Shaping an antibody Fv against a HigA antidote protein

The target is a HigA-family addiction module antidote protein from Methylobacterium: MSTVYRLENPCHPGGFLRRNIFEPNNLTVMGMASMLGITRQSLSDFLNEKTGLNAELAFRIEKAFGFNMEMMMEMQSRFDIALVRRREKKMQDELLARARSQPKKTGPQLVRTKPQIVASNRQRAAS

The starting binder is an antibody Fv: VH: EVQLVQSGAEVKKPGASVKVSCKASGYTFIDYFMHWVRQAPGQGLEWIGYIVLEGGYPTYRRKFQGRVTMTADTSTSTVYMELSSLRSEDTAVYYCARDLGPNRINSAADYWGQGTLVTVSS VL: DVQVTQSPSSLSASVGDRVTITCRSSQSLYRILFKNALSWYLHKPGKAPQLLIYEASKRESGVPDRFSGSGSGTDFTLTISSLQPEDFATYYCQQTYSTPYTFGQGTKVEIK

Folding the sequences together gives this model.
């Protein structure tokens, strides 16, 4: 039976590449953008974690630097999931607020009791 | 002083699982990759896979996919390799080995554990 | 998968001899920034493997200068300029261009 042990601080693949390859080897954004076949601004945004990794960029990174494309895409996915989980309370509060706007049955009615529908769009995440 | 210290020898029956540990010291654990390599009796070295410790991202050789799991515990600086559904062919010495680090992404293992003998016999 | 094949499988030599071992890859191992993804290891019975050469030609720290690596692309060579008693071992090349990171079958260097 296999057990997966998960690390708590997933990193952005752009920051990973910046810290592990660009900074230690004094690589320039202009030079590497040219090699990767993308614009300087696009690479800069990625390395500064302003934009995410897509499969085309992951392929170019694999050919240039040897990092497995599937691994790099998983790194992006786990980073994105972690961002959402950090905002979980805010998102849950927003969903709850939407549920509270449901129409209510008004006023007294005849002696018969009618069912009331109460809707709540809550998501609970472990954290 | 970089050191990789592995768990002791194991004797297992076919179909069982084994979990080998590799405790690292003397360097910043999360900054490096960890490889696992084995050598069966009379055979050469065989790469099993590696794990990127920043985030816990393993990559396995296809023949081990589905039977191997690599994990880490950053609080103890320990990497684990678990191999399940053991066969007699899995009898080998298993090594953990540190990647050269982020400056050398061409993956070369500069420090090795002492090895863990896993024997699979009925 | 990228395969690497060593030659010879074994050899006999005396102390002081020049020893040459070759490693041939099924495809080019060259990367523009990080050169050739080929490493050489020494392995003695009962001990862990020891890194000798990385990036085809760079000597690891603490490795004597009698060990040198050369080659590019698909053809690589490990040379021991003057064999010493401690150099009788099995030598492996490994490609790290793409997973799985395959080893050569090994070259055993024995006392003549």
């Amino acid at each position: 039976m296999s057990t997966v042990y998960r690390l708590e601080n997933p990193c952005h693949p752009g920051g990973f590449l910046r810290r592990n390859i660009f900074e230690p080897n004094n690589l320039t954004v202009m030079g590497m953008a040219s090699m990767l076949g993308i614009t300087r601004q696009s690479l800069s945004d990625f390395l500064n974690e302003k934009t995410g990794l897509n499969a085309e960029l992951a392929f170019r990174i694999e050919k240039a630097f040897g990092f497995n494309m599937e691994m790099m895409m998983e790194m992006q996915s786990r980073f994105d999931i972690a961002l959402v989980r950090r905002r979980e309370k805010k998102m849950q509060d927003e969903l709850l607020a939407r549920a509270r706007s449901q129409p209510k049955k008004t006023g007294p009615q005849l002696v018969r009791t009618k069912p009331q529908i109460v809707a709540s769009n809550r998501q609970r995440a472990a954290s | 002083e970089v050191q990789l210290v592995q768990s002791g020898a194991e004797v297992k029956k076919p179909g069982a699982s084994v979990k080998v540990s590799c405790k690292a010291s003397g360097y910043t654990f999360i900054d490096y990759f960890m490889h696992w390599v084995r050598q069966a009796p009379g055979q050469g070295l065989e790469w099993i896979g590696y794990i990127v410790l920043e985030g816990g991202y393993p990559t396995y050789r296809r023949k081990f996919q589905g039977r191997v799991t690599m994990t880490a515990d950053t609080s103890t600086s320990t990497v684990y390799m678990e191999l399940s559904s053991l066969r007699s062919e899995d009898t080998a010495v298993y090594y953990c080995a540190r990647d050269l680090g982020p400056n050398r992404i061409n993956s070369a293992a500069d420090y090795w554990g002492q090895g863990t003998l896993v024997t699979v016999s009925s | 998968d990228v395969q690497v094949t060593q030659s010879p499988s074994s050899l006999s030599a005396s102390v002081g001899d020049r020893v040459t071992i070759t490693c041939r890859s099924s495809q080019s191992l060259y990367r523009i920034l990080f050169k050739n993804a080929l490493s050489w290891y020494l392995h003695k019975p009962g001990k862990a493997p020891q890194l000798l050469i990385y990036e085809a030609s760079k000597r690891e720290s603490g490795v004597p200068d009698r060990f040198s690596g050369s080659g590019s692309g698909t053809d690589f060579t490990l040379t021991i300029s003057s064999l010493q008693p401690e150099d009788f071992a099995t030598y492996y090349c490994q490609q790290t261009y793409s997973t799985p990171y395959t080893f050569g079958q090994g070259t055993k260097v024995e006392i003549k």

The site is largely helical. VH meets target Phe16, Phe67, Met71 and Met75, along with the charged Arg19 and Arg78, while VL lies around target Met35 and Phe65. Numbering is sequential along each chain, and binder residues are marked VH or VL. All structures and effects on binding here are a prediction model's estimates, not measurements. Each variant is compared with the baseline, the best design so far.

Problem: VL Leu33 in CDR-L1 rests against target Leu27, Met32, Met35 and Phe65. What does L33D do?

Solution: Predicted binding is about unchanged, and the baseline stays. Aspartate only grazes target Leu27, but a new hydrogen bond from VL Arg31 to the target Phe65 backbone may compensate.

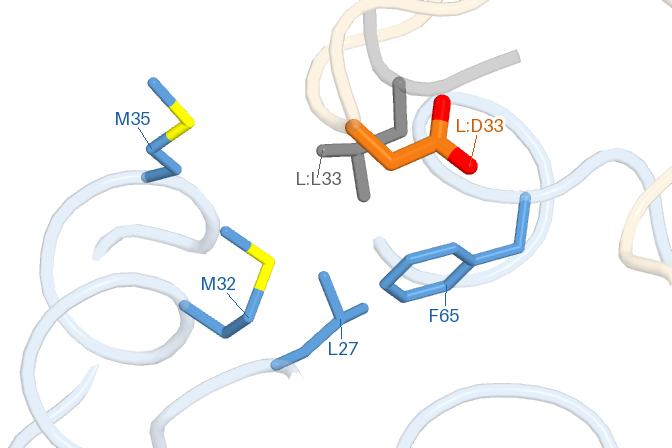
VL L33D, old side chain gray and new orange, with target Leu27, Met32, Met35 and Phe65 in blue. In every panel, a dashed line is a polar contact in that particular model; only those that persist from model to model count as bonds in the text.

Problem: VH Tyr32 in CDR-H1 makes no lasting target contact. How does Y32H fare?

Solution: It is predicted to improve binding and joins the baseline. Histidine makes no lasting contact either, so the contacts leave the gain unexplained.

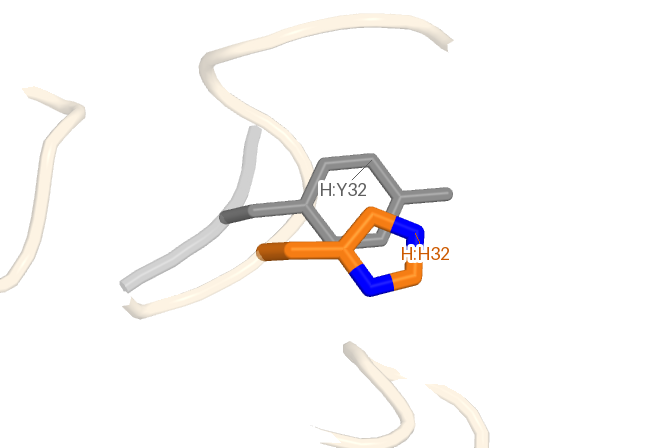
VH Y32H, with no target residue near enough to draw.

Problem: VL Arg31 in CDR-L1 hydrogen-bonds to the backbone of target Glu62, Lys63 and Ala64. What follows from R31G?

Solution: The swap is predicted to impair binding. Glycine loses those bonds, which probably anchor the loop to carbonyls at a helix end.

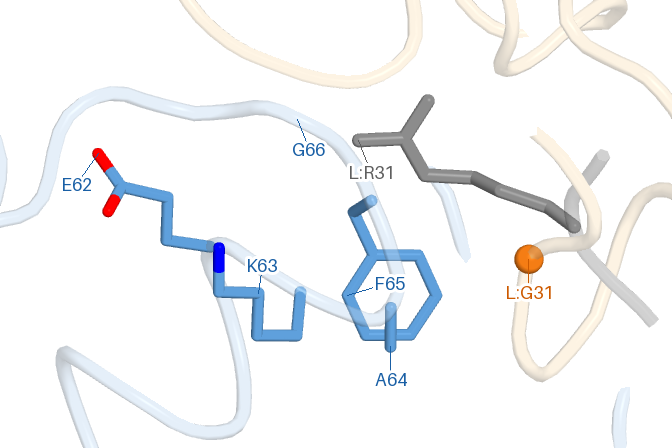
VL R31G beside target Glu62, Lys63 and Ala64.

Problem: VH Gly55 in CDR-H2 bonds through its backbone to target Arg78, and VL Arg31 holds that helix end. What about VH G55Y with VL R31D?

Solution: This variant is predicted to impair binding severely, and it cannot be placed reliably on the target. Tyrosine may crowd the loop, and aspartate may repel the carbonyls; their effects cannot be separated.

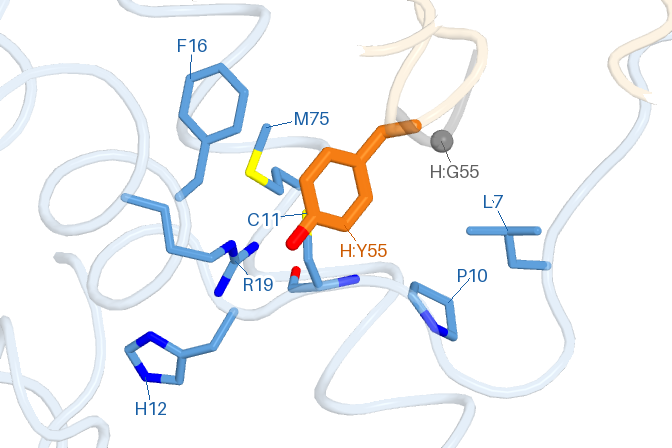
VH G55Y laid onto the baseline pose, near target Pro10, Cys11 and Phe16.

Problem: VH Tyr57 in CDR-H2 lies on target Met71, Glu74, Met75 and Arg78, while VL Arg31 bonds to target backbone. What comes of VH Y57I with VL R31Y?

Solution: Predicted binding holds level, so the baseline stands. Isoleucine keeps the same neighbors, and the new tyrosine leans on target Phe65 and Gly66, perhaps replacing hydrogen bonds with packing.

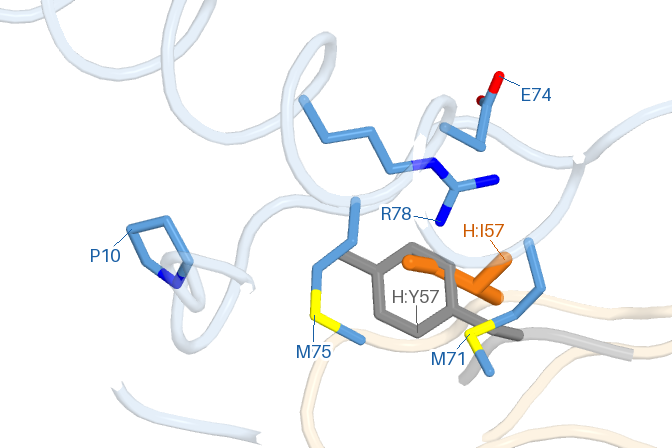
VH Y57I with target Met71, Glu74, Met75 and Arg78.

Problem: In CDR-H2, VH Tyr50 brushes target Asn68 and Met71, and VH Glu54 touches target Cys11 and forms a salt bridge with Arg19. What does Y50E/E54W do?

Solution: The pair is predicted to impair binding. The pose shifts, VH Glu50 finds no steady partner, and tryptophan meets target Cys11 and Phe16. That packing may not repay the lost salt bridge.

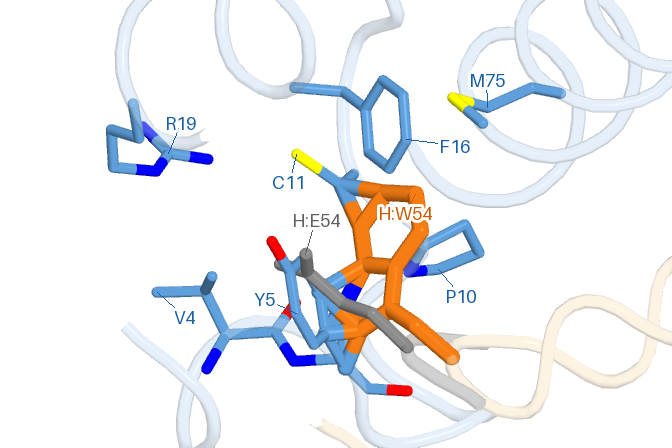
VH E54W near target Cys11, Phe16 and Arg19.

Problem: In the baseline's CDR-L1, VL Leu33 touches target Met32 and Met35, and VL Phe34 touches target Asn25. How does L33W/F34H compare?

Solution: Little change in binding is predicted, and neither swap is kept. Tryptophan reaches target Asn25 and Leu27, while histidine loses steady contact. This edge seems tolerant, though new contacts elsewhere may compensate.

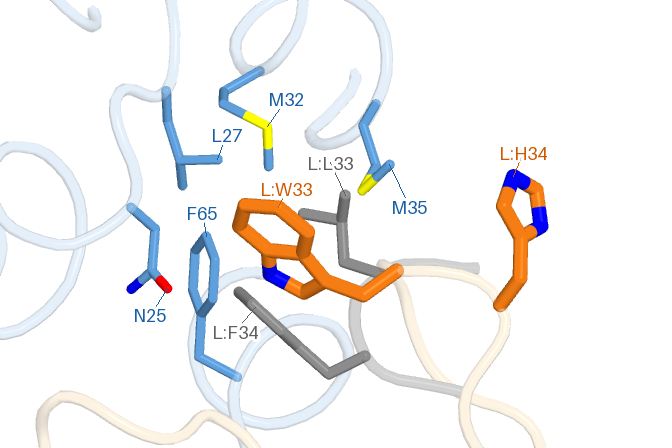
VL L33W/F34H with target Asn25, Leu27, Met32 and Met35.

Problem: VH Pro102 in CDR-H3 sits against target Asn20, and VL Thr99 in CDR-L3 grazes target Asn68. What about VH P102M with VL T99K?

Solution: Together they are predicted to impair binding. Methionine contacts target Phe16 and Asn20, and lysine contacts Asn68, but VH Phe33 loses target Phe16. That loss, or a loop loosened without proline, could be responsible.

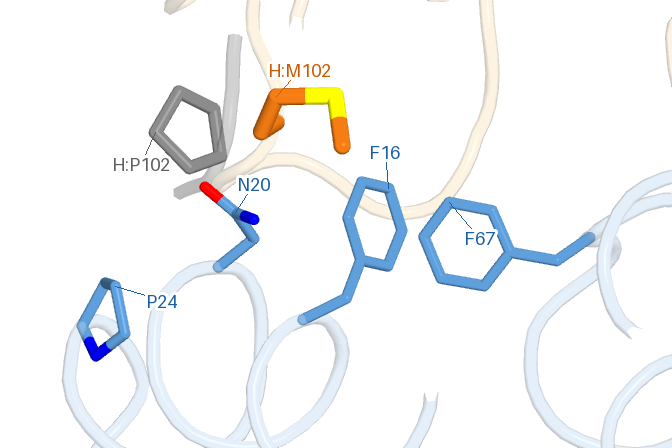
VH P102M beside target Phe16 and Asn20.

Problem: VH Tyr57 covers target Met71, Glu74, Met75 and Arg78, while VL Thr99 hardly reaches target Asn68. What happens with VH Y57T and VL T99Q?

Solution: This variant is predicted to improve binding and becomes the baseline. Threonine keeps all those neighbors but Arg78, and glutamine settles against Asn68. In a shifted pose, VH Val52, Glu54 and Thr59 gain target Met75, Asn20 and Met71, respectively. Better seating may explain the gain, which cannot be assigned to either swap.

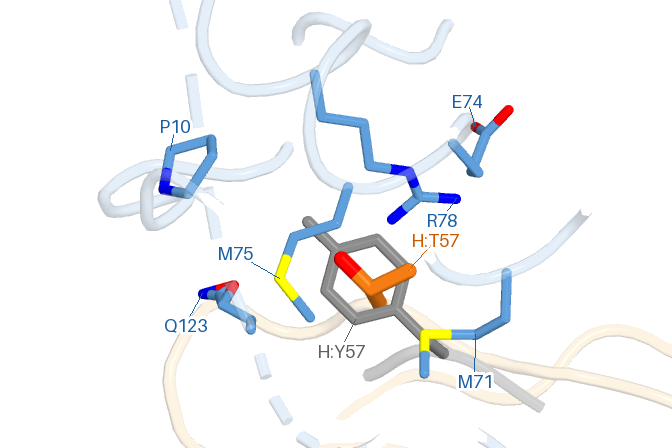
VH Y57T with target Met71, Glu74, Met75 and Arg78.

Problem: VH Val52 in CDR-H2 nestles among target Phe16, Met71 and Met75; VH Gly101 in CDR-H3 has no steady contact. What does V52N/G101Y do?

Solution: It is predicted to impair binding greatly. The pose moves, asparagine loses Met75, and tyrosine gains no stable partner. A polar amide probably suits this greasy patch poorly, though tyrosine could also disturb its loop.

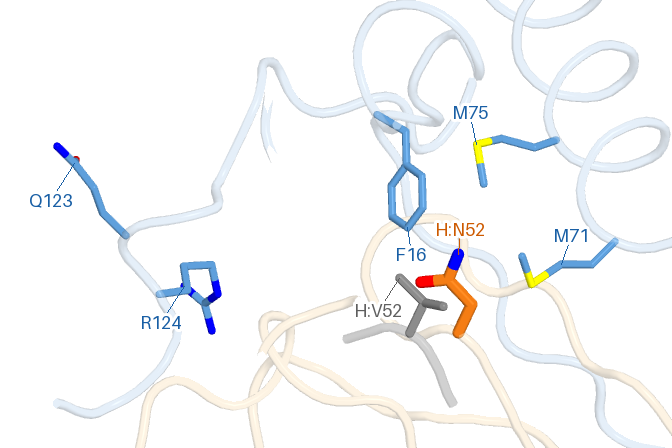
VH V52N among target Phe16, Met71 and Met75.

Problem: In CDR-H2, the VH Gly56 backbone bonds to target Arg78, and VH Thr59 touches target Met71. How does G56F/T59M fare?

Solution: These swaps are predicted to impair binding. Phenylalanine adds target Glu8 and methionine adds Glu70, but the pose shifts and VH Val52 loses target Met75. Greasy groups against acidic residues seem a poor trade.

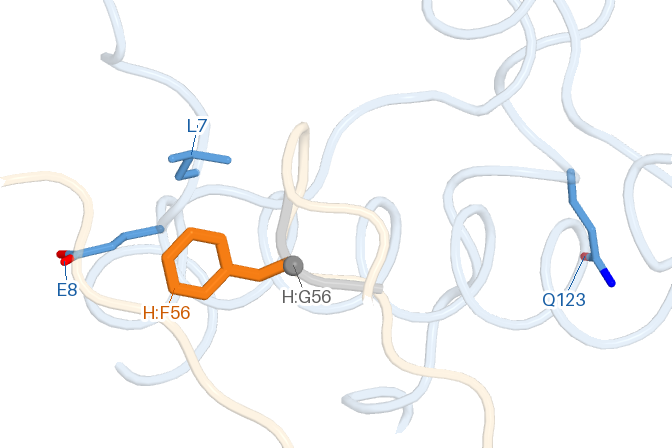
VH G56F near target Leu7 and Glu8.

Problem: VH Tyr50 skims target Phe67 and Met71, and VH Asn103 in CDR-H3 rests on target Pro24. What follows from Y50G/N103S?

Solution: The variant is predicted to impair binding. Glycine loses contact, serine's backbone bonds to target Asn25, and the pose shifts. Lost packing of VH Val52 on target Met75 and VH Thr57 on target Met71 may be the cost.

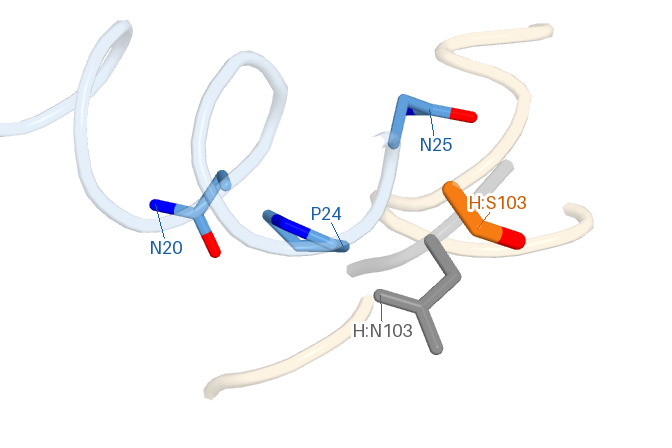
VH N103S with target Asn20, Pro24 and Asn25.

Problem: Neither VH Ser107 in CDR-H3 nor VL Ile32 in CDR-L1 steadily touches the target in the baseline. What about VH S107F with VL I32V?

Solution: The pair is predicted to improve binding, and both are carried forward. Phenylalanine lies against target Gly66 and Phe67, valine stays unengaged, and VL Leu33 gains target Phe65. The ring's packing is a plausible cause, though no variant isolates it.

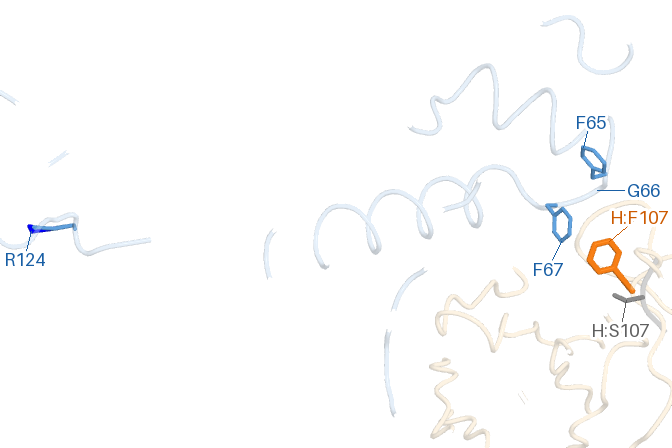
VH S107F beside target Phe65, Gly66 and Phe67.

Problem: VH Asn103 now brushes target Pro24 and Asn25, and VL Tyr97 in CDR-L3 brushes target Gly66. What comes of VH N103T with VL Y97R?

Solution: This is predicted to impair binding. Threonine keeps the faint contacts, and arginine grazes target Glu62, Lys63 and Gly66. VL Arg31 loses its bonds to target backbone, possibly through competition from the new positive charge.

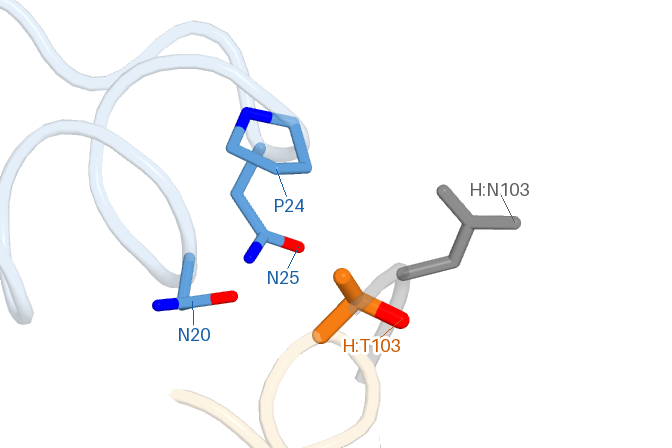
VH N103T near target Asn20, Pro24 and Asn25.

Problem: VH Glu54 pairs with target Arg19 and hydrogen-bonds to Asn20. What does E54L do?

Solution: This single swap is predicted to impair binding sharply. Leucine only skims target Tyr5, Arg19 and Asn20, suggesting that the carboxylate's charge and hydrogen bonding matter here.

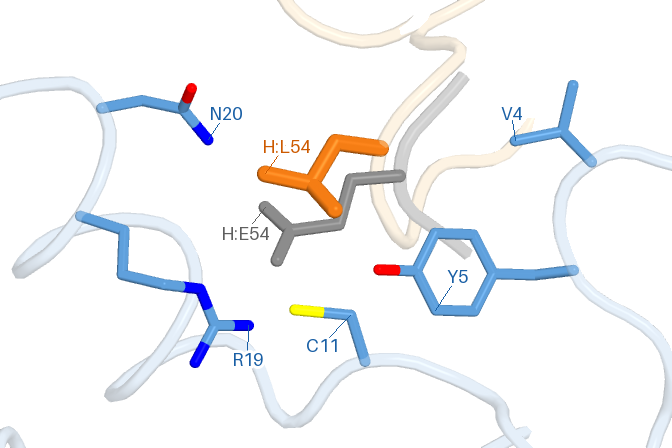
VH E54L with target Tyr5, Arg19 and Asn20.

Problem: VH Tyr50 now presses on target Met71, while VH Asn103 grazes target Pro24 and Asn25. How does Y50F/N103T compare?

Solution: It is predicted to impair binding. The contacts stay the same and do not show whether the lost hydroxyl or the lost amide matters.

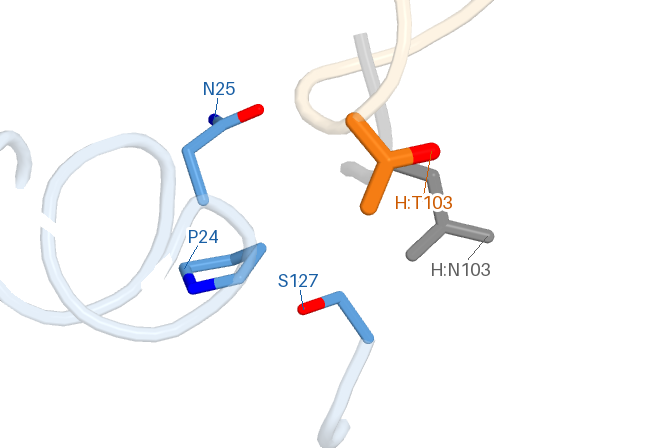
VH N103T beside target Pro24 and Asn25.

The best design carries VH Y32H/Y57T/S107F and VL I32V/T99Q. Its interface is confidently modelled, and together the swaps are predicted to improve binding greatly over the start.

Its sequence is: VH: EVQLVQSGAEVKKPGASVKVSCKASGYTFIDHFMHWVRQAPGQGLEWIGYIVLEGGTPTYRRKFQGRVTMTADTSTSTVYMELSSLRSEDTAVYYCARDLGPNRINFAADYWGQGTLVTVSS VL: DVQVTQSPSSLSASVGDRVTITCRSSQSLYRVLFKNALSWYLHKPGKAPQLLIYEASKRESGVPDRFSGSGSGTDFTLTISSLQPEDFATYYCQQTYSQPYTFGQGTKVEIK

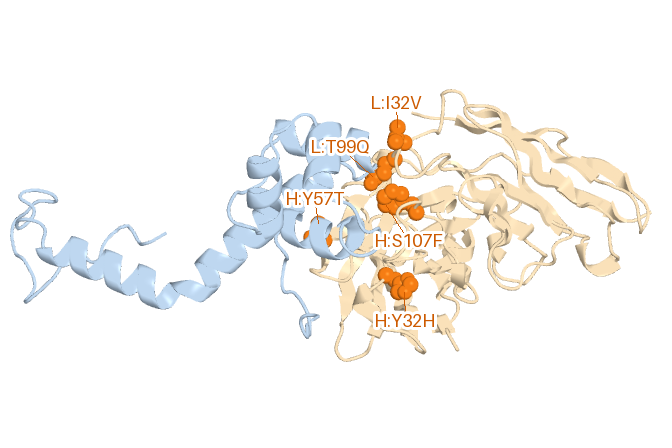
The final complex, target pale blue and binder pale orange, with side chains changed from the start as orange spheres.

What does this target want? The predictions favor a hydrophobic center with polar anchors. VH Phe33, Tyr50, Val52 and Phe107 cover target Phe16, Phe67, Met71 and Met75. An acid at VH 54 meets target Arg19 and Asn20, and arginine at VL 31 bonds to the helix end at target Glu62 and Lys63, although tyrosine may substitute. Single swaps support both anchors, as well as histidine at VH 32.

On the weaker evidence of paired swaps, the predictions favor a compact threonine at VH 57, an aromatic ring at VH 107 and glutamine at VL 99. They disfavor bulk at VH Gly55 and Gly56, polarity at VH 52, arginine at VL 97, and replacing VH Tyr50, Pro102 or Asn103. VL 33 appears forgiving, but added contacts that cost an anchor or disturb the central packing are best avoided.